# Nanobody recognition of a DUF2384 domain

The target is a DUF2384 domain-containing protein from Chromatiales.

Target sequence: MTLAVATNNASKDKAMVLAKALFNAGRGLGLSQTLIGRIVGKNRSTITRSGVDPESQNGQLALLLVRCYRSLYALMDGNEEQMKHWMHTPNRHTGGIPAEQMLSVAGLVHVYDYLEAIRGKV

Starting nanobody, numbered sequentially along the chain: QVQLVESGGGVVQTGDSLMLSCTVSGHTFNIKAMGWFRQTPRKQREFVAAIFVSTGLTIYGNSVKGRFTVSRDNAKNMVYLRMNSLKPEDTAVYFCAVFLPPYGDIESPEGYNYWGQGTQVTVSS

Predicted complex (target, then binder):
């Protein structure tokens, strides 16, 4: 009982930490909380109340979105206006509008892969 | 040109585990993801699982979530499907496939460019 309770509290804490990072990333990228829910496959109210378990499929998608945010933040020296512009502007290298591409799992991975590749070149 | 060969199929009992393998060869550097599908006679291919090469992200069909695990061995160009807690409903021909496009629906067979010949899995009651 004691170990199981402690493990559940630690898992809840990690899930809430990820939810906070996810919503912060969405705000910086110009993505609504509803749109973030569609990207990670968990609705906004559930994310707020219960968080996102990093070990779950939803959590792995959330981590990818957070990493996209961090990569773009580094590339643009923290200029959130430039970051939001990039997210909503057609990009010939990714093949579409990044914010729209992220609505599918393959598109999210594609945008992530692009950002990691150009970050390594800068 | 990508070539895929599945192996590991066979006849097992309800509740058993089985691991399928897929060897991938040819021009593999553009592969975005590797997937498993299954098919019974007179039915369309059903999505089972996929794994993305760059991130290791895994996606599962609802009917196998929690029971099946997809994994990959980069060094050997192999993808695996470990199937636990098998049921008669899992009886099918299992196909390995590769997803090359930068976008599209990972769960739709129309998005996959190359397919293996399939391996039969039969789960007895």
């Amino acid at each position: 009982m004691t170990l199981a309770v402690a493990t559940n509290n630690a898992s809840k804490d990690k899930a809430m930490v990820l939810a906070k990072a996810l919503f912060n990333a969405g705000r910086g990228l110009g993505l609504s909380q509803t749109l973030i829910g569609r990207i990670v496959g968990k609705n906004r109210s559930t994310i707020t109340r219960s968080g996102v378990d990093p070990e779950s499929q939803n959590g792995q998608l959330a981590l990818l979105l957070v990493r996209c945010y961090r990569s773009l933040y580094a590339l643009m020296d923290g200029n959130e206006e430039q970051m939001k512009h990039w997210m909503h502007t057609p990009n010939r290298h990714t093949g579409g509008i990044p914010a729209e591409q992220m609505l599918s799992v393959a598109g999210l991975v594609h945008v992530y892969d692009y950002l990691e590749a150009i970050r390594g070149k800068v | 040109q990508v070539q895929l060969v599945e192996s590991g199929g066979g006849v097992v009992q309800t509740g058993d585990s089985l691991m399928l393998s897929c060897t991938v060869s040819g021009h593999t550097f553009n592969i975005k993801a590797m997937g498993w599908f299954r098919q019974t006679p007179r039915k369309q291919r059903e999505f089972v699982a996929a794994i993305f090469v760059s991130t290791g992200l895994t996606i599962y069909g609802n009917s196998v979530k929690g029971r099946f695990t997809v994994s990959r061995d980069n060094a050997k160009n192999m993808v695996y499907l470990r199937m636990n807690s098998l049921k008669p409903e899992d009886t099918a021909v299992y196909f390995c496939a590769v997803f090359l496009p930068p976008y599209g629906d990972i769960e739709s067979p129309e998005g996959y460019n190359y397919w293996g010949q399939g391996t039969q899995v039969t789960v007895s009651s």

However plausible they seem, all structures and binding effects described here are computed, not measured.

## Design 1: Ser54Gly and Phe99Ile

In the starting nanobody, Ser54 of CDR2 hydrogen-bonds to target Asp113, and Phe99 of CDR3 rests against target Ala106. The double mutant ranks far worse, with no reliable binding mode. Glycine removes the hydroxyl and isoleucine the flat ring, and either loss could be responsible.

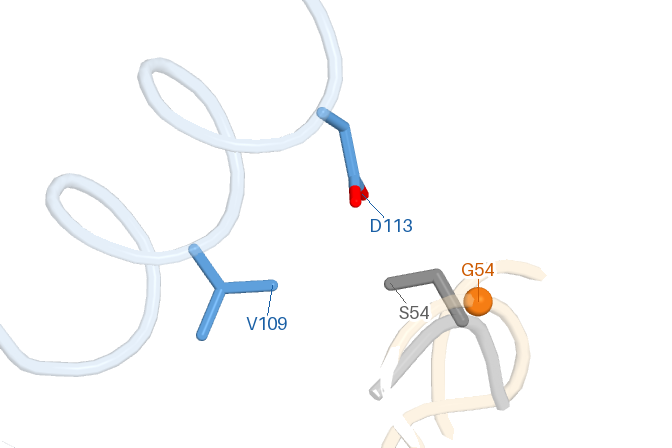
Ser54Gly near target Val109 and Asp113, with the old side chain gray, the new residue orange and the target blue. Dashes in these pictures mark polar contacts in a single prediction; a bond that most other predictions lack is treated as absent in the text.

## Design 2: Phe52Leu and Ile59Leu

Phe52 in CDR2 covers the target's helical Val105, Ala106 and Val109, while Ile59 meets target Gln57 and Val105. Predicted affinity decreases sharply, and the nanobody cannot be placed with confidence. Both replacements are hydrophobic, which suggests that shape also matters on this patch.

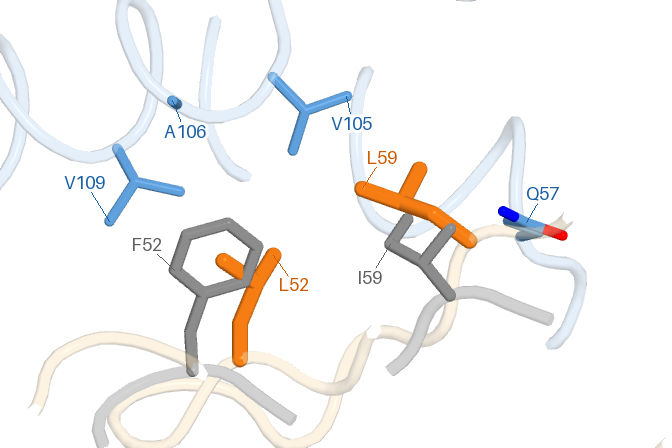
Phe52Leu and Ile59Leu with target Gln57, Val105, Ala106 and Val109.

## Design 3: Leu57Lys

Leu57 in CDR2 lies against Gln60 and Leu61 of a target helix. Lysine here is predicted to destabilize the complex severely, leaving its geometry uncertain. A charged group probably fits poorly beside the target's leucine, where burial would cost it its surrounding water.

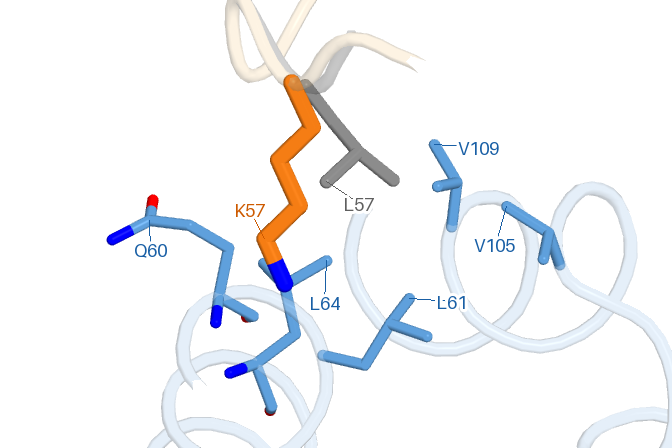
Leu57Lys overlaid on the earlier pose, with target Gln60, Leu61, Leu64, Val105 and Val109.

## Design 4: Lys32His and Ser54Arg

Lys32 in CDR1 only grazes target His110, and Ser54 supplies the hydrogen bond to target Asp113. This pair comes out far behind in the prediction, without a dependable pose. Arginine could in principle pair with the aspartate but may be too long for the site, although the histidine could also be at fault.

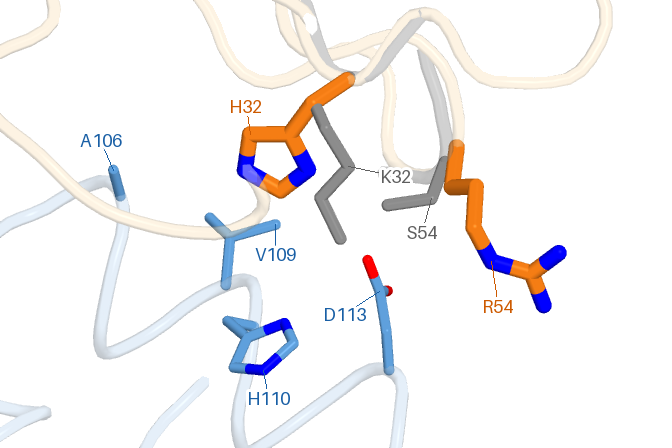
Lys32His and Ser54Arg overlaid on the earlier pose, with target Ala106, Val109, His110 and Asp113.

## Design 5: Leu57Phe and Phe99Leu

These mutations exchange the side chains of Leu57, which contacts target Gln60 and Leu61, and Phe99, which contacts target Ala106. The design ranks much worse, and no convincing complex emerges. The overall composition is unchanged, so the ring may crowd position 57, be missed at 99, or both.

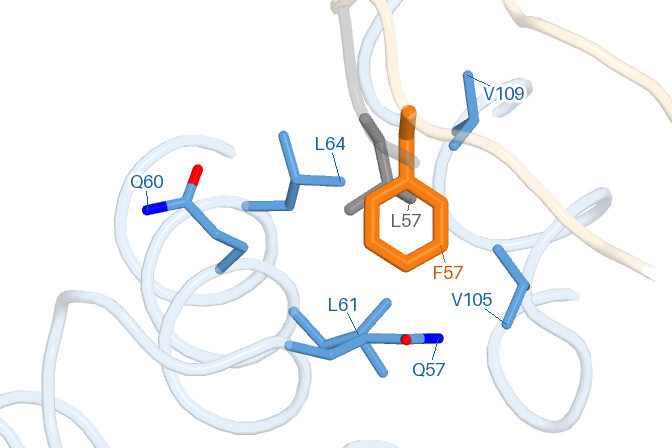
Leu57Phe with target Gln57, Gln60, Leu61, Leu64, Val105 and Val109.

## Design 6: Ile59Val and Gly104Leu

Ile59 sits against target Gln57 and Val105, and Gly104 in CDR3 brushes target Ser104 and Ala106. A large decrease in predicted affinity follows, and the binding mode is unresolved. Valine may leave a gap, while leucine adds bulk and restricts the backbone where the loop approaches the target.

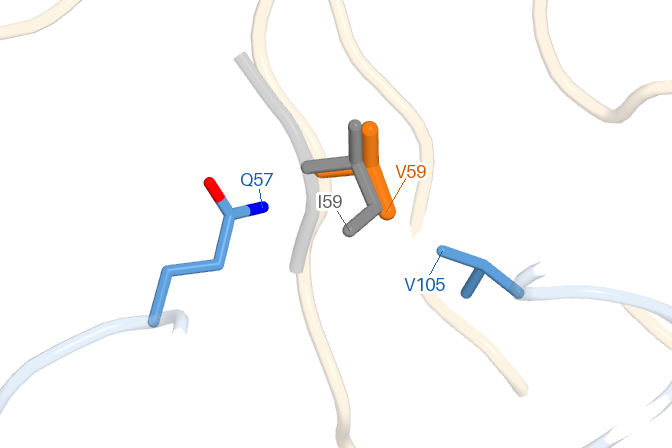
Ile59Val with target Gln57 and Val105.

## Design 7: Phe99Tyr

A hydroxyl is added to the Phe99 ring that lies on target Ala106. The design falls far behind in the prediction and has no trustworthy pose. The polar tip may lack room or a partner, though no contacts are available to show this.

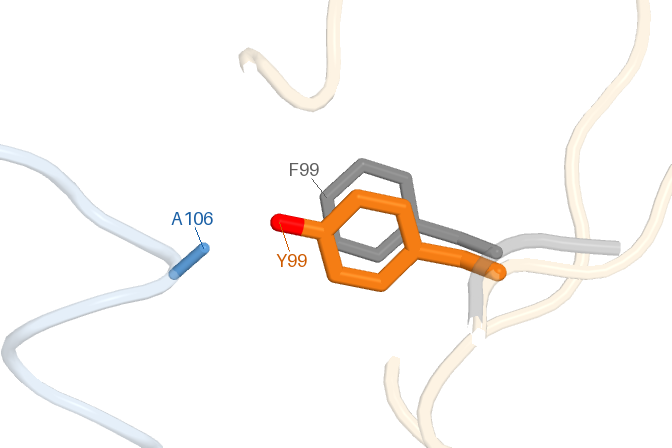
Phe99Tyr beside target Ala106.

## Design 8: Phe52Tyr and Ile59Leu

Phe52, over target Val105, Ala106 and Val109, gains a hydroxyl, and Ile59, against target Gln57 and Val105, changes its branching. Together the mutations are predicted to destabilize the complex greatly, and its arrangement is unclear. Design 2 also contains Ile59Leu, so that mutation could explain both results without position 52 being to blame.

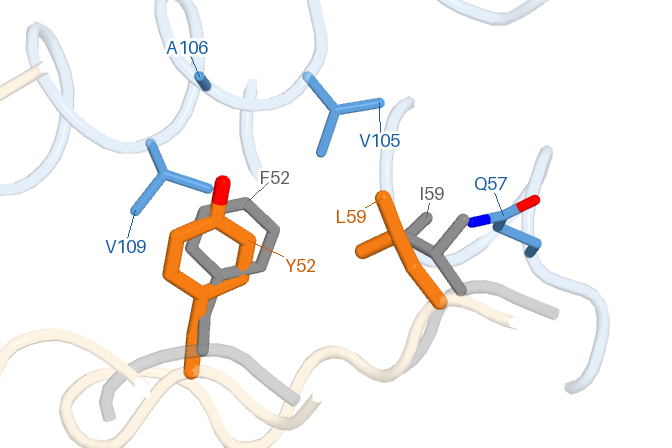
Phe52Tyr and Ile59Leu with target Gln57, Val105, Ala106 and Val109.

## Design 9: Ile59Ala and Phe99Leu

Both side chains shrink, Ile59 at target Gln57 and Val105, and Phe99 at target Ala106. The result ranks far worse, with no settled position on the target. Reduced nonpolar contact is a likely cause, but the two effects cannot be separated.

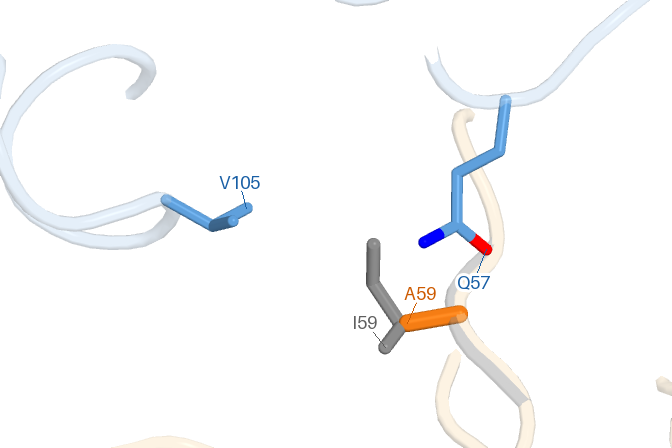
Ile59Ala overlaid on the earlier pose, with target Gln57 and Val105.

## Design 10: Thr58Asn and Phe99Tyr

Thr58 in CDR2 makes marginal contact with target Gln57, and Phe99 leans on target Ala106. Predicted affinity decreases, so the starting nanobody remains the current lead. Asn58 and Tyr99 keep the same partners as the residues they replace. The penalty is milder than for Phe99Tyr alone, which the contacts do not explain. The ring can evidently still reach the alanine, so tyrosine seems unfavorable without being excluded.

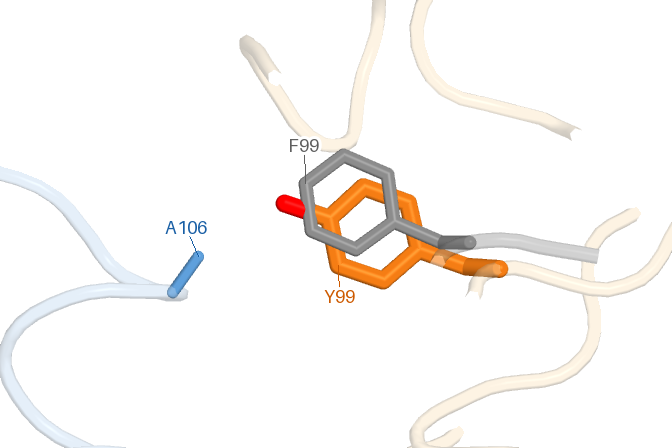
Phe99Tyr beside target Ala106.

## Design 11: Thr55Asn and Tyr103Phe

Thr55 in CDR2 nestles against target Leu64 and Tyr112, while Tyr103 in CDR3 skims target Ala106. The prediction puts this design far behind and yields no credible pose. Asparagine's amide may suit these hydrophobic neighbors less than threonine's methyl, though the loss of the tyrosine hydroxyl could contribute.

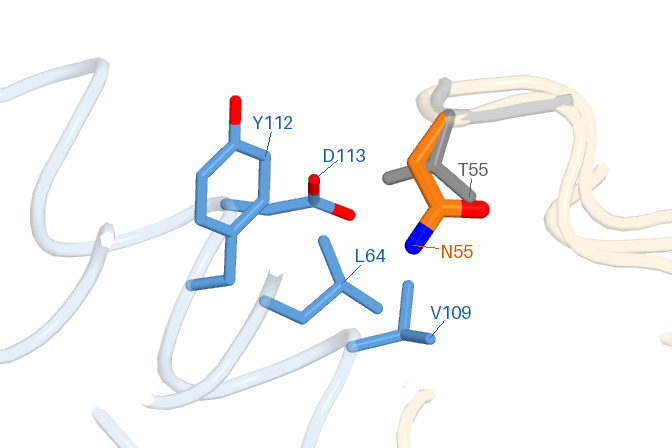
Thr55Asn overlaid on the earlier pose, with target Leu64, Val109, Tyr112 and Asp113.

## Design 12: Pro101Arg

Pro101 in CDR3 has no persistent contact with the target. With arginine in its place, predicted affinity decreases steeply and the pose becomes unreliable. The cause may be indirect: proline restricts the backbone and could hold neighboring binder residues in position.

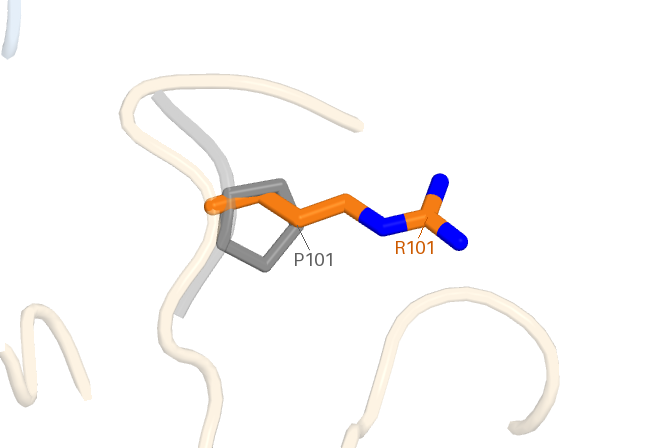
Pro101Arg overlaid on the earlier pose, with no target residue near enough to draw.

## Design 13: Phe29Ser and Tyr103Glu

Phe29 in CDR1 makes no lasting target contact, and Tyr103 only skims target Ala106. This design ranks better and becomes the current lead, carrying both mutations forward.

Glu103 lies against target Gln101 and hydrogen-bonds to it, as suits a carboxylate beside an amide donor. Ser29 stays off the interface, and binder Leu57 gains contact with target Leu64. The new hydrogen bond is a plausible source of the gain, but neither mutation is tested alone.

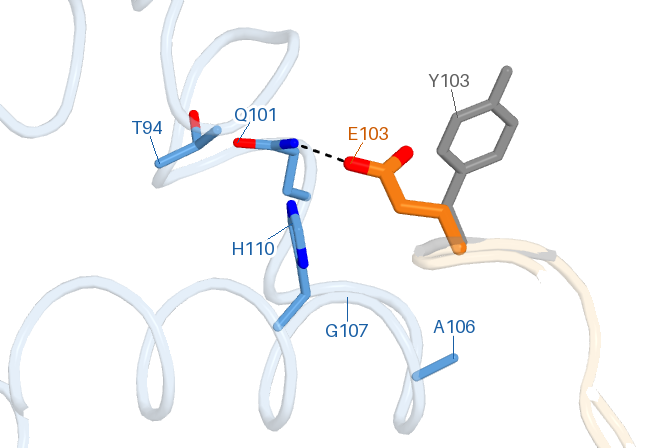
Tyr103Glu with target Thr94, Gln101, Ala106, Gly107 and His110.

## Design 14: Pro102Ile

Pro102 in CDR3 rests on target His110. Isoleucine is predicted to stabilize the complex, and it joins the current lead.

Ile102 keeps the histidine contact. Elsewhere, the backbone of binder Gly104 gains a hydrogen bond to target Ser104, and binder Leu57 loses touch with target Gln60. Removing the proline ring may let CDR3 settle against the target while a nonpolar side chain still covers the histidine.

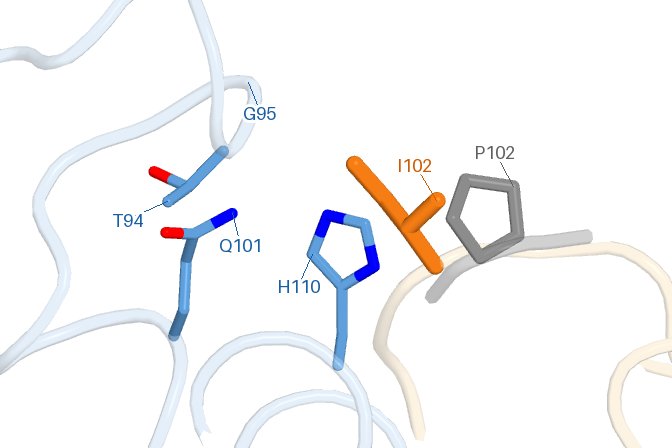
Pro102Ile with target Thr94, Gly95, Gln101 and His110.

## Design 15: Gly104Tyr

In the current lead, binder Gly104 hydrogen-bonds through its backbone to Ser104 in a target loop. The tyrosine variant ranks far worse and is set aside. Tyr104 loses that bond and makes only glancing contact with target Ser104 and Ala106. Glycine's small size and flexibility probably permit the close approach, a reading that also fits the leucine of Design 6.

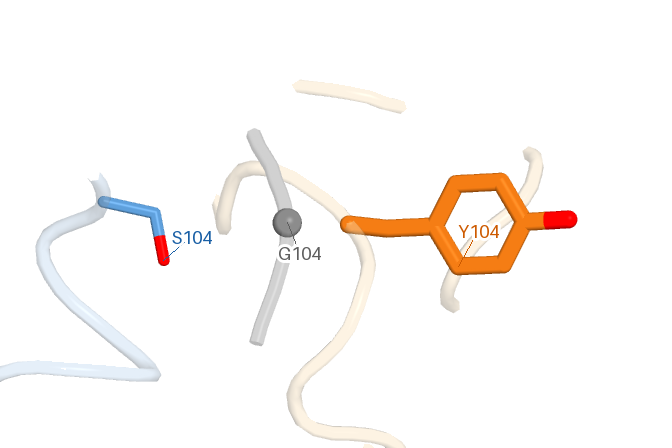
Gly104Tyr beside target Ser104.

## Design 16: Thr58Lys and Leu100Arg

Thr58 lightly touches target Gln57, and Leu100 in CDR3 has no steady partner on the target. The pair comes out ahead in the prediction, and both mutations are kept. Lys58 still only grazes the glutamine, and Arg100 forms no stable contact. Added positive charge or altered loop preferences might help, but their contacts do not explain the gain.

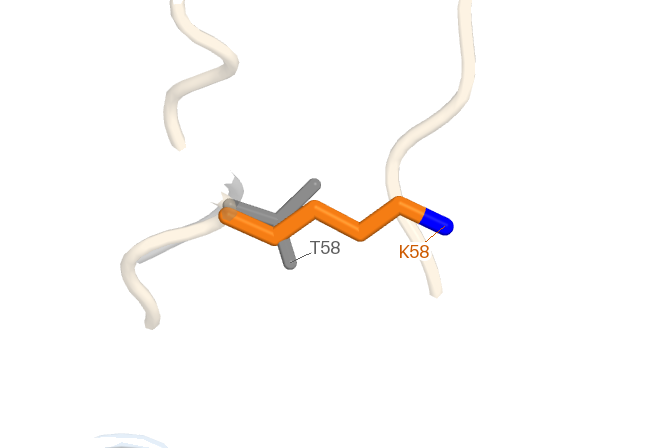
Thr58Lys, with no target residue near enough to draw.

## The resulting nanobody

Design 16 is the best overall. It carries Phe29Ser, Thr58Lys, Leu100Arg, Pro102Ile and Tyr103Glu, ranks far better than the starting nanobody, and has a confidently predicted interface.

Final sequence: QVQLVESGGGVVQTGDSLMLSCTVSGHTSNIKAMGWFRQTPRKQREFVAAIFVSTGLKIYGNSVKGRFTVSRDNAKNMVYLRMNSLKPEDTAVYFCAVFRPIEGDIESPEGYNYWGQGTQVTVSS

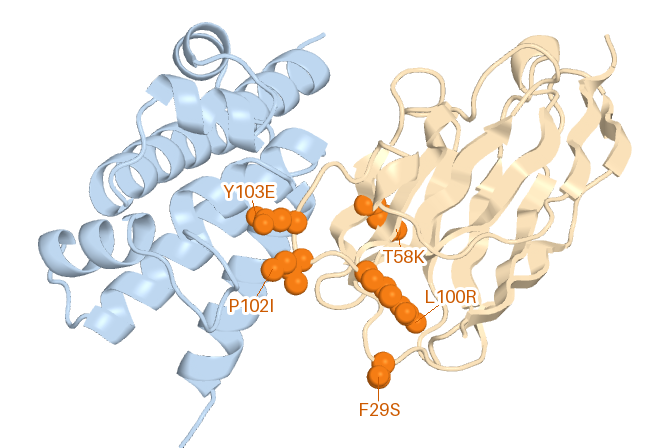
The final complex, with the target pale blue, the binder pale orange and the side chains that differ from the start as orange spheres.

## What this target wants from a binder

The predictions favor keeping the original, largely nonpolar core against the target's helices. Binder Phe52 covers target Val105, Ala106 and Val109, Ile59 meets target Gln57 and Val105, and Phe99 lies on target Ala106. Binder Leu57 rests on target Gln60 and Leu61, a contact with the glutamine having returned in the final model, and Thr55 touches target Tyr112. Hydrogen bonds link binder Ser54 to target Asp113 and the backbone of framework Tyr60 to target Gln57.

In CDR3, the predictions favor proline at 101, isoleucine at 102 against target Gly95 and His110, and glycine at 104 for its backbone bond to target Ser104. Charged residues at binder positions 58, 100 and 103 appear in improved designs, though none is isolated, and the bond from Glu103 to target Gln101 is not among the final model's main contacts.

The clearest mutations to avoid, each unfavorable alone in the predictions, are Leu57Lys, Phe99Tyr, Pro101Arg and Gly104Tyr. Every design altering position 52, 54, 55 or 59 also ranks far worse, although always with a second mutation present. The modelled interface thus favors preserving the exact shapes of the core side chains and exploring the positions around them.